# Substitutions in a minibinder against a Natrialbaceae twin-arginine translocation signal domain-containing protein

The surface covered by this binder was a patch of strands and neighboring loops, with a small helical segment, that mixed charged, polar and nonpolar side chains. It belonged to a twin-arginine translocation signal domain-containing protein from Natrialbaceae.

Target sequence: MPSGYSRRQLVGTALGGAGAVLAGGYTWNQYATRRHLRFRPLEAVNESADAITLEITVEREGFESPRTVLLEPVGNEGDDDRSRLPGRWTKHADEWTIRAEHGEQRLELEAAVITDRLEGAGWGPDCAHVTIVVTATGDLESRIAPSETC

Starting sequence of the 94-residue minibinder: HLDDEEERRLLRELEEIFRLMRRLARGHARMVRQLLESEDAESEENQMLAFLHEQEVREYAETIEMGEELFRRDPETAVRLMREYYEMAARAAQ

This is the structural model for those sequences.
Amino acid sequence: MPSGYSRRQLVGTALGGAGAVLAGGYTWNQYATRRHLRFRPLEAVNESADAITLEITVEREGFESPRTVLLEPVGNEGDDDRSRLPGRWTKHADEWTIRAEHGEQRLELEAAVITDRLEGAGWGPDCAHVTIVVTATGDLESRIAPSETC
Amino acid sequence: HLDDEEERRLLRELEEIFRLMRRLARGHARMVRQLLESEDAESEENQMLAFLHEQEVREYAETIEMGEELFRRDPETAVRLMREYYEMAARAAQ
């Protein structure tokens, strides 16, 4: 794909002086890891009347795991309208980012966003139940709840 | 130019072929889940097997997309090629 410019270079230069040494006492490390989550589970759900294809990528620096998910319409026998998506994020806490695509719709959930939505639900963050949903109207959305299996 | 009735018949046939292809793909997706949920999920062998099954799922999805695009231009060829693909894939699966 002919991308027209070096977007990575532009993002990399938007740094500011934040490259200074983070004085990492023991306590700062614990603060930094509060955004380390596991997903138990990460799942994809189709609530629409159409068979769909979702492209879901879970990533962090140095690791990327793309998945293609084929889901039947809602109400299909055998629960083929949903699927769990296990991976390293199932057992290993990290600052995971989830990207999802459905047609021209795009959704991105950074670890900070997931953590904030969990804390808003009144639970301390350790792991999450994250669901990527195509709604009955075809909209790509996410649902985040505490997980019981952490 | 196909008439509308014949085109609808071909579309129904294509949708059925796609449904069968998605069933095969779900078998691979099930293997990915089993491997990655196992106690040995972190082994290199299970990671490689899961990756291979995931590649099959992606192949099915890409083939379905191609079949949809071809149907818009040439419904009869789309149905013929997708049926042939499915029959070969089904034999390879067992």
């Amino acid at each position: 794909m002919p991308s027209g410019y070096s977007r990575r270079q532009l993002v990399g230069t938007a740094l500011g002086g934040a490259g200074a040494v983070l004085a990492g006492g023991y306590t700062w490390n614990q603060y930094a890891t509060r955004r380390h989550l596991r997903f138990r589970p990460l799942e994809a759900v189709n609530e629409s009347a159409d068979a769909i294809t979702l492209e879901i990528t879970v990533e962090r620096e140095g690791f990327e795991s793309p998945r293609t998910v084929l889901l039947e319409p809602v109400g299909n026998e055998g629960d083929d309208d949903r699927s769990r998506l296990p991976g390293r994020w199932t057992k290993h806490a990290d600052e995971w980012t989830i990207r999802a695509e459905h047609g021209e719709q795009r959704l991105e959930l950074e670890a900070a966003v997931i953590t904030d939505r969990l804390e808003g639900a009144g639970w301390g963050p350790d792991c999450a139940h994250v669901t990527i949903v195509v709604t009955a109207t075809g909209d790509l959305e996410s649902r985040i709840a505490p997980s019981e299996t952490c | 130019h196909l008439d509308d009735e014949e085109e609808r018949r071909l579309l129904r046939e294509l949708e059925e072929i796609f449904r069968l292809m998605r069933r095969l793909a779900r078998g691979h997706a099930r293997m990915v889940r089993q491997l990655l949920e196992s106690e040995d999920a972190e082994s290199e062998e299970n990671q490689m097997l899961a990756f291979l099954h995931e590649q099959e799922v992606r192949e099915y999805a890409e083939t379905i997309e191609m079949g949809e695009e071809l149907f818009r231009r040439d419904p009869e060829t789309a149905v013929r090629l997708m049926r042939e693909y499915y029959e070969m894939a089904a034999r390879a699966a067992q």

All structures and binding effects here were computed, and it would take experiments to confirm them.

In the starting model, the binder's first helix ran past target Leu70, Glu72, Asp80, Ser83, Arg84 and Pro86. The following loop met target Lys91 and His92, and the second helix lay against target Arg67, Thr68 and Leu70. Each round made a substitution in the parent, meaning the best design up to that point, and was compared with it.

## Round 1: Glu54 to Arg

I'd call Glu54 to Arg a heavy loser for predicted binding. In the parent, this second-helix glutamate rested against target Arg67 and hydrogen-bonded to the backbone of target Thr68. The variant could not be placed reliably on the target. Putting a positive side chain beside a target arginine probably replaced attraction with repulsion.

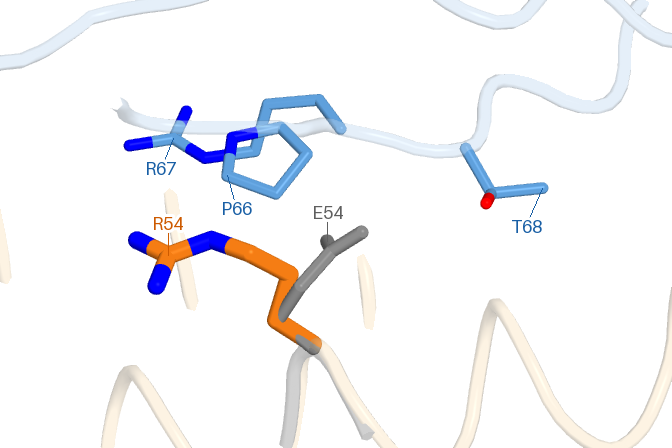
Binder Glu54 to Arg laid onto the parent's pose, with the old side chain gray, the new one orange, and target Pro66, Arg67 and Thr68 blue. Throughout, dashed lines are the polar contacts of just the one model drawn; the text counts only contacts that most of the models share.

## Round 2: Arg33 to Val

With Arg33 to Val in place, binding was expected to increase relative to the parent. The first-helix arginine had hydrogen-bonded to target Ser83 and touched target Arg84 and Pro86, which brought its positive charge close to that of Arg84. Valine gave up the hydrogen bond but kept the packing. Relief from repulsion likely outweighed the lost bond, and Val33 was carried forward.

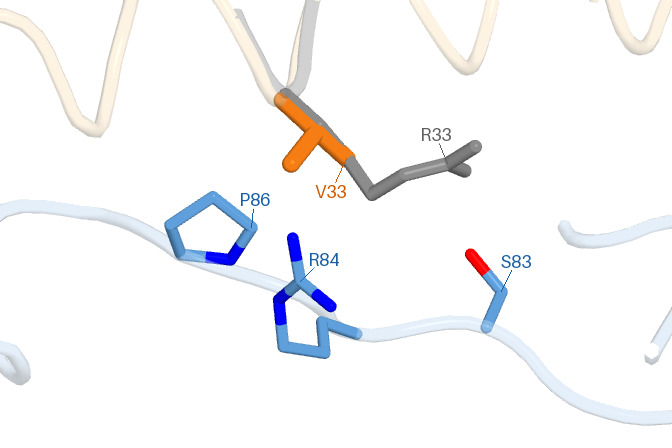
Binder Arg33 to Val beside target Ser83, Arg84 and Pro86.

## Round 3: Arg58 to Met

Introducing Arg58 to Met gave much looser predicted binding. Arg58, on the binder's second helix, only grazed target Pro66, Arg67 and Thr68, yet the methionine variant had no dependable bound model. Methionine kept much of the length while dropping the charge, but such faint contacts did not explain so large a loss.

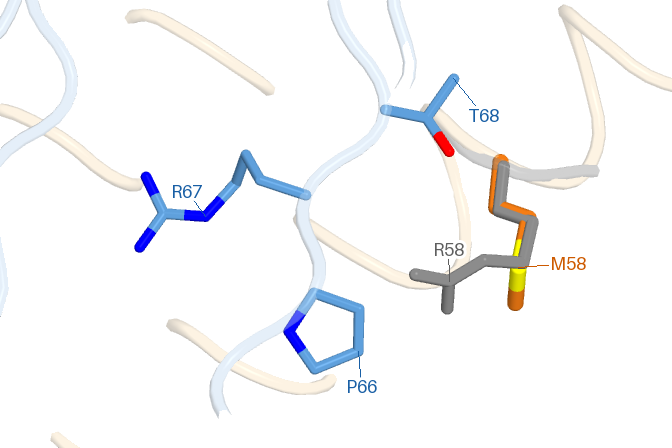
Binder Arg58 to Met beside target Pro66, Arg67 and Thr68.

## Round 4: Arg58 to His

The computed effect of Arg58 to His on binding was strongly unfavorable. Histidine formed a hydrogen bond to target Thr68, where arginine had made only glancing contact. The contacts left the decline unexplained, and they showed that a design can gain a hydrogen bond while faring worse overall.

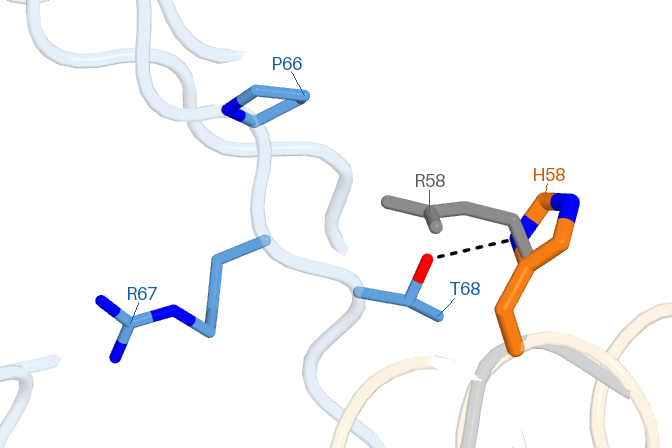
Binder Arg58 to His with target Pro66, Arg67 and Thr68.

## Round 5: Glu42 to Phe

I'd rate Glu42 to Phe a big loser for modelled binding. From the binder's loop, glutamate had hydrogen-bonded to target His92 and leaned against it. With phenylalanine, the binder's placement became uncertain. A bulky nonpolar ring cannot supply that hydrogen bond, which may have cost the loop its hold.

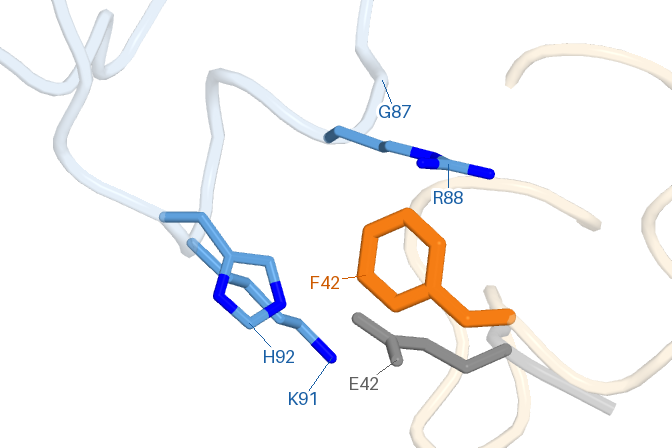
Binder Glu42 to Phe near target Gly87, Arg88, Lys91 and His92.

## Round 6: Leu36 to Glu

Once Leu36 to Glu was made, expected binding rose above the parent's. Leucine, on the first helix, had rested on target Pro86. Glutamate kept that contact, reached target Gly87 and formed a salt bridge with target Arg67, although binder Val33 lost its contact with target Arg84.

My reading is that glutamate's methylene groups preserved the packing while its carboxylate paired with a charge that leucine could not use. Glu36 joined Val33 in the parent.

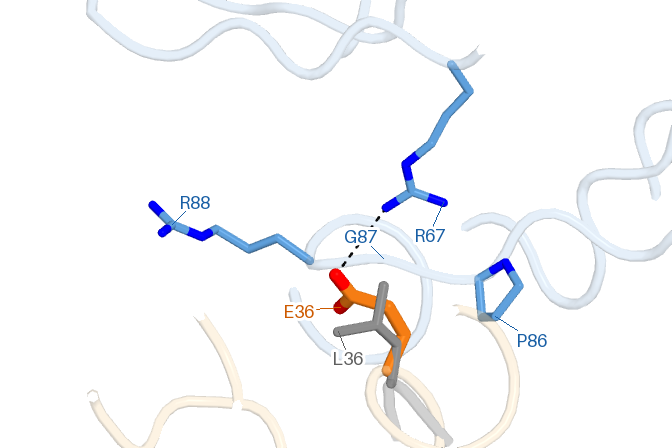
Binder Leu36 to Glu with target Arg67, Pro86, Gly87 and Arg88.

## Round 7: Arg58 to Asp

When Arg58 to Asp went in, the prediction was far looser binding. In this parent, the arginine brushed target Glu55, Pro66 and Thr68, and the aspartate variant yielded no trustworthy complex. Repulsion from target Glu55 was possible, but could not account for methionine and histidine. Loss of a favorable positive charge was a tentative explanation that fitted all three.

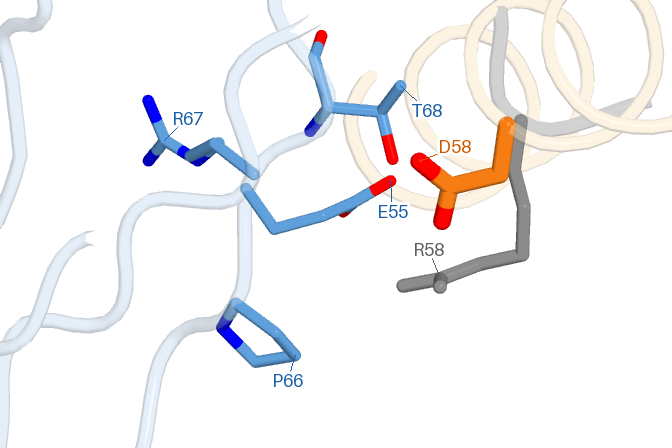
Binder Arg58 to Asp laid onto the parent's pose, near target Glu55, Pro66, Arg67 and Thr68.

## Round 8: Arg22 to Leu

Arg22 to Leu had a very unfavorable effect on predicted binding. This first-helix arginine lay against target Ala51, Leu70 and Glu72, and made a salt bridge with that glutamate. The leucine variant had no well-defined position on the target. Leucine offered nonpolar surface, but presumably lacked the reach and charge this site called for.

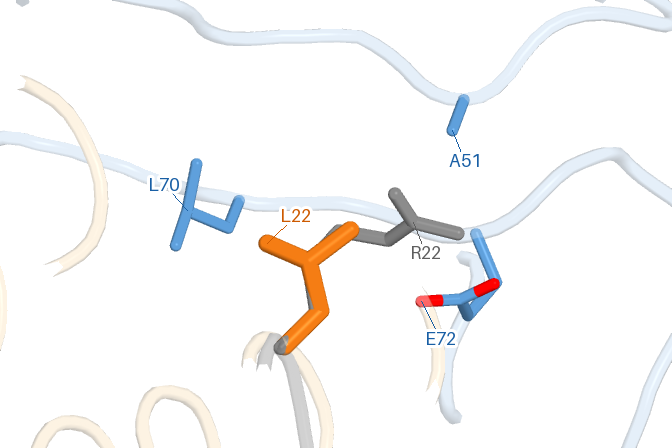
Binder Arg22 to Leu overlaid on the parent's pose, with target Ala51, Leu70 and Glu72.

## Round 9: Gly67 to Leu

I'd call Gly67 to Leu a loser by a wide margin for computed binding. This glycine in the binder's second helix had no lasting contact with the target, yet the variant could not be positioned with any certainty. Interface contacts did not explain the result. The added bulk might have disturbed how the binder's own helices fitted together.

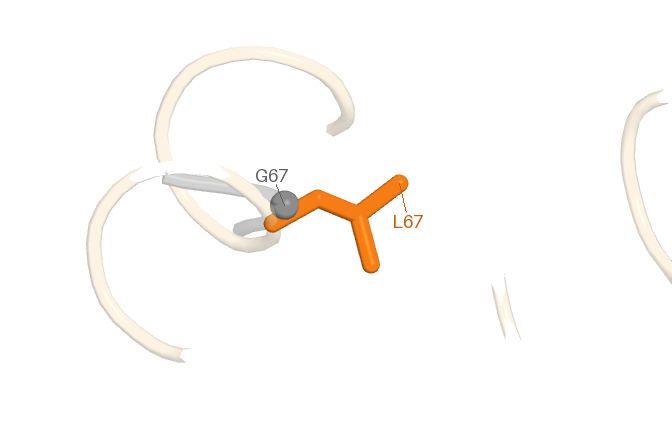
Binder Gly67 to Leu, with no target residue close enough to draw.

## Round 10: Glu42 to Gln

For Glu42 to Gln, binding was expected to fall far below the parent's. The loop's hydrogen bond to target His92 disappeared, and glutamine only skimmed target Arg88. Since glutamine is nearly the same size as glutamate, bulk alone could not explain the losses at this position. Together with the phenylalanine result, this suggested that the carboxylate itself mattered.

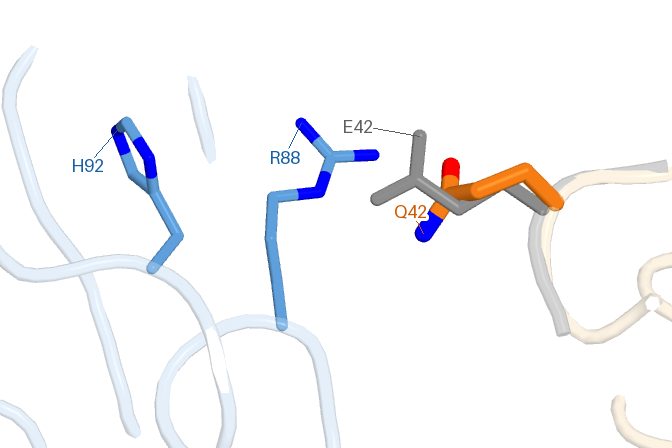
Binder Glu42 to Gln beside target Arg88 and His92.

## Round 11: Arg26 to Asn

Introducing Arg26 to Asn loosened predicted binding. From the first helix, arginine had formed salt bridges with target Glu72 and Asp80, whereas asparagine scarcely reached target Leu70 and Asp80. Elsewhere, binder Val33 regained contact with target Arg84, and binder Glu36 lost contact with target Gly87. A short, neutral amide was probably a poor substitute for a long cation spanning this acidic patch.

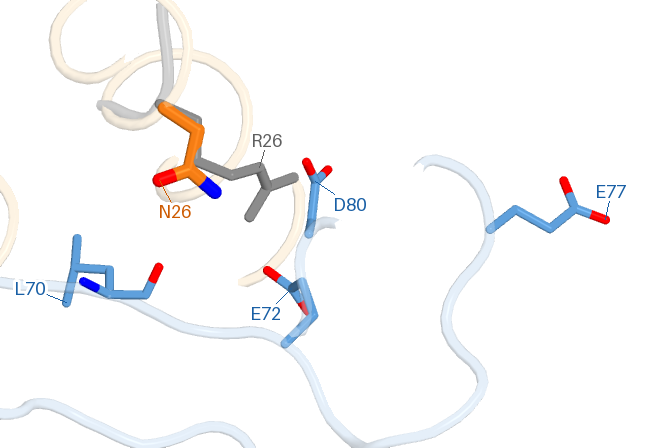
Binder Arg26 to Asn with target Leu70, Glu72, Glu77 and Asp80.

## Round 12: Ala61 to Leu

The modelled effect of Ala61 to Leu on binding was sharply unfavorable. Alanine, on the second helix, sat against target Leu70, and the larger variant gave no convincing bound arrangement. Enlarging a nonpolar contact can help when there is a cavity to fill, but here a methyl group may already have used the available room.

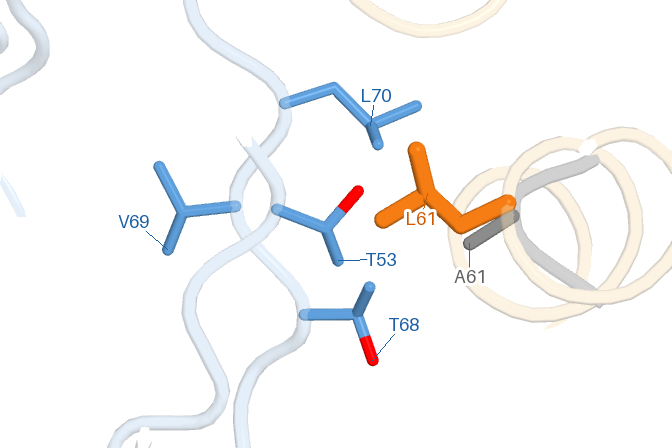
Binder Ala61 to Leu laid onto the parent's pose, near target Thr53, Thr68, Val69 and Leu70.

## Round 13: Ala61 to Met

I'd count Ala61 to Met a major loser for predicted binding. Where alanine had fitted against target Leu70, methionine left the complex unresolved. Methionine is unbranched and more flexible than leucine, so their shared outcome pointed toward size as the problem.

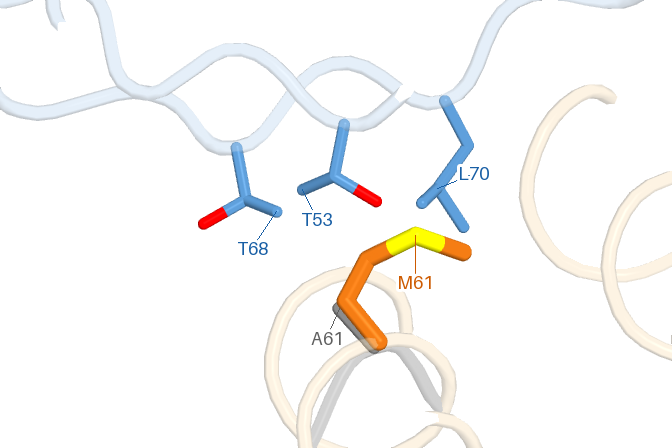
Binder Ala61 to Met overlaid on the parent's pose, with target Thr53, Thr68 and Leu70.

## Round 14: Val33 to Asn

With Val33 to Asn, binding was expected to improve over the parent. Valine touched target Pro86, and asparagine retained that contact while adding a hydrogen bond to the backbone of target Arg84. The neutral amide apparently supplied a polar partner without restoring the repulsion of the original arginine. Asn33 was carried forward alongside Glu36.

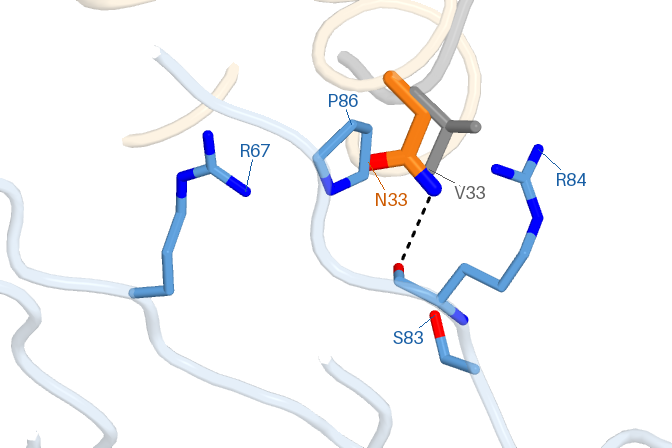
Binder Val33 to Asn beside target Arg67, Ser83, Arg84 and Pro86.

## Round 15: Glu65 to Arg

When Glu65 to Arg was introduced, predicted binding held about steady. Neither side chain at this second-helix position made persistent contact with the target, which was probably why even a charge reversal mattered little. The parent kept Glu65.

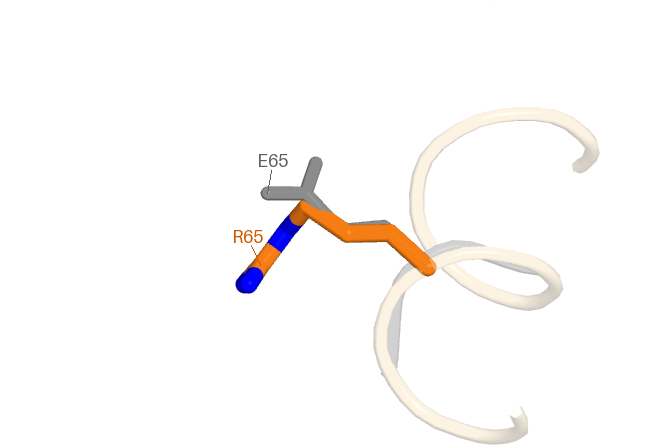
Binder Glu65 to Arg, with no target residue near enough to show.

## Round 16: Arg58 to Glu

Arg58 to Glu came out as highly unfavorable for computed binding. Arginine's light contacts with target Glu55, Pro66 and Thr68 gave way to a model with no reliable placement. Like methionine, histidine and aspartate, glutamate removed the arginine's positive charge. That charge may have acted at a distance or stabilized the binder itself, but the contacts did not settle the cause.

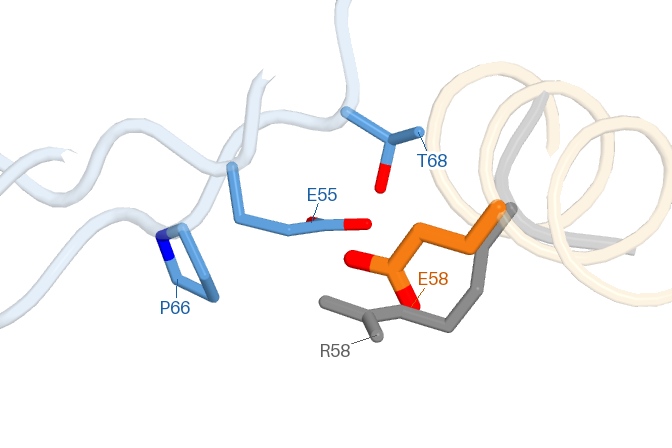
Binder Arg58 to Glu laid onto the parent's pose, near target Glu55, Pro66 and Thr68.

## The resulting design: Arg33 to Asn and Leu36 to Glu

The best design was the round 14 variant, carrying Asn33 and Glu36. It ranked far above the start for predicted binding, and its interface was modelled with confidence.

Final sequence: HLDDEEERRLLRELEEIFRLMRRLARGHARMVNQLEESEDAESEENQMLAFLHEQEVREYAETIEMGEELFRRDPETAVRLMREYYEMAARAAQ

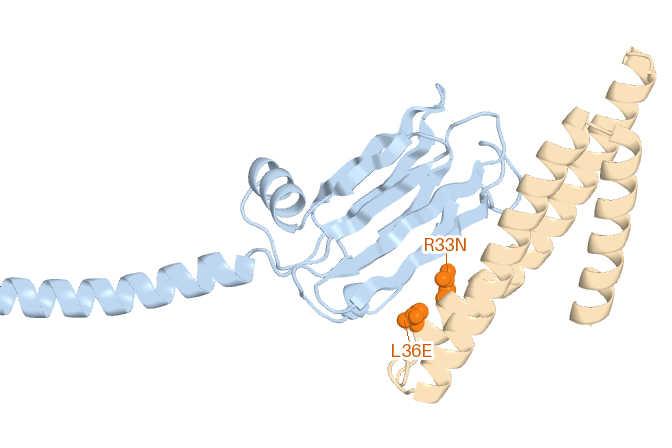
The whole final complex, with the target pale blue, the binder pale orange, and the side chains from Arg33 to Asn and Leu36 to Glu as orange spheres.

## What this target wanted from a binder

Along the binder's first helix, the predictions favored charges matched to the local surface. Arg22 and Arg26 supplied long, positive side chains for the acidic patch of target Glu72 and Asp80. Farther along, binder Glu36 and Glu37 paired with target Arg67 and Arg84, respectively, while both rested on target Pro86. Between these groups, binder position 33 did better uncharged, and best as an asparagine that reached the target's backbone.

In the binder's loop and second helix, the predictions favored Glu42 facing target His92, Glu54 beside target Arg67 and Thr68, and a small Ala61 against target Leu70. Binder Ser38 made a backbone hydrogen bond with target Lys91, and binder Val57 touched target Thr68, but these positions, like binder Glu37, were never varied.

The changes to avoid in the binder, by these predictions, were trading Arg22 or Arg26 for shorter neutral residues, removing the carboxylate at 42, reversing the charge at 54, and adding bulk at 61. Binder Arg58 and Gly67 were also best left alone, so having little contact with the target did not make a position safe to change.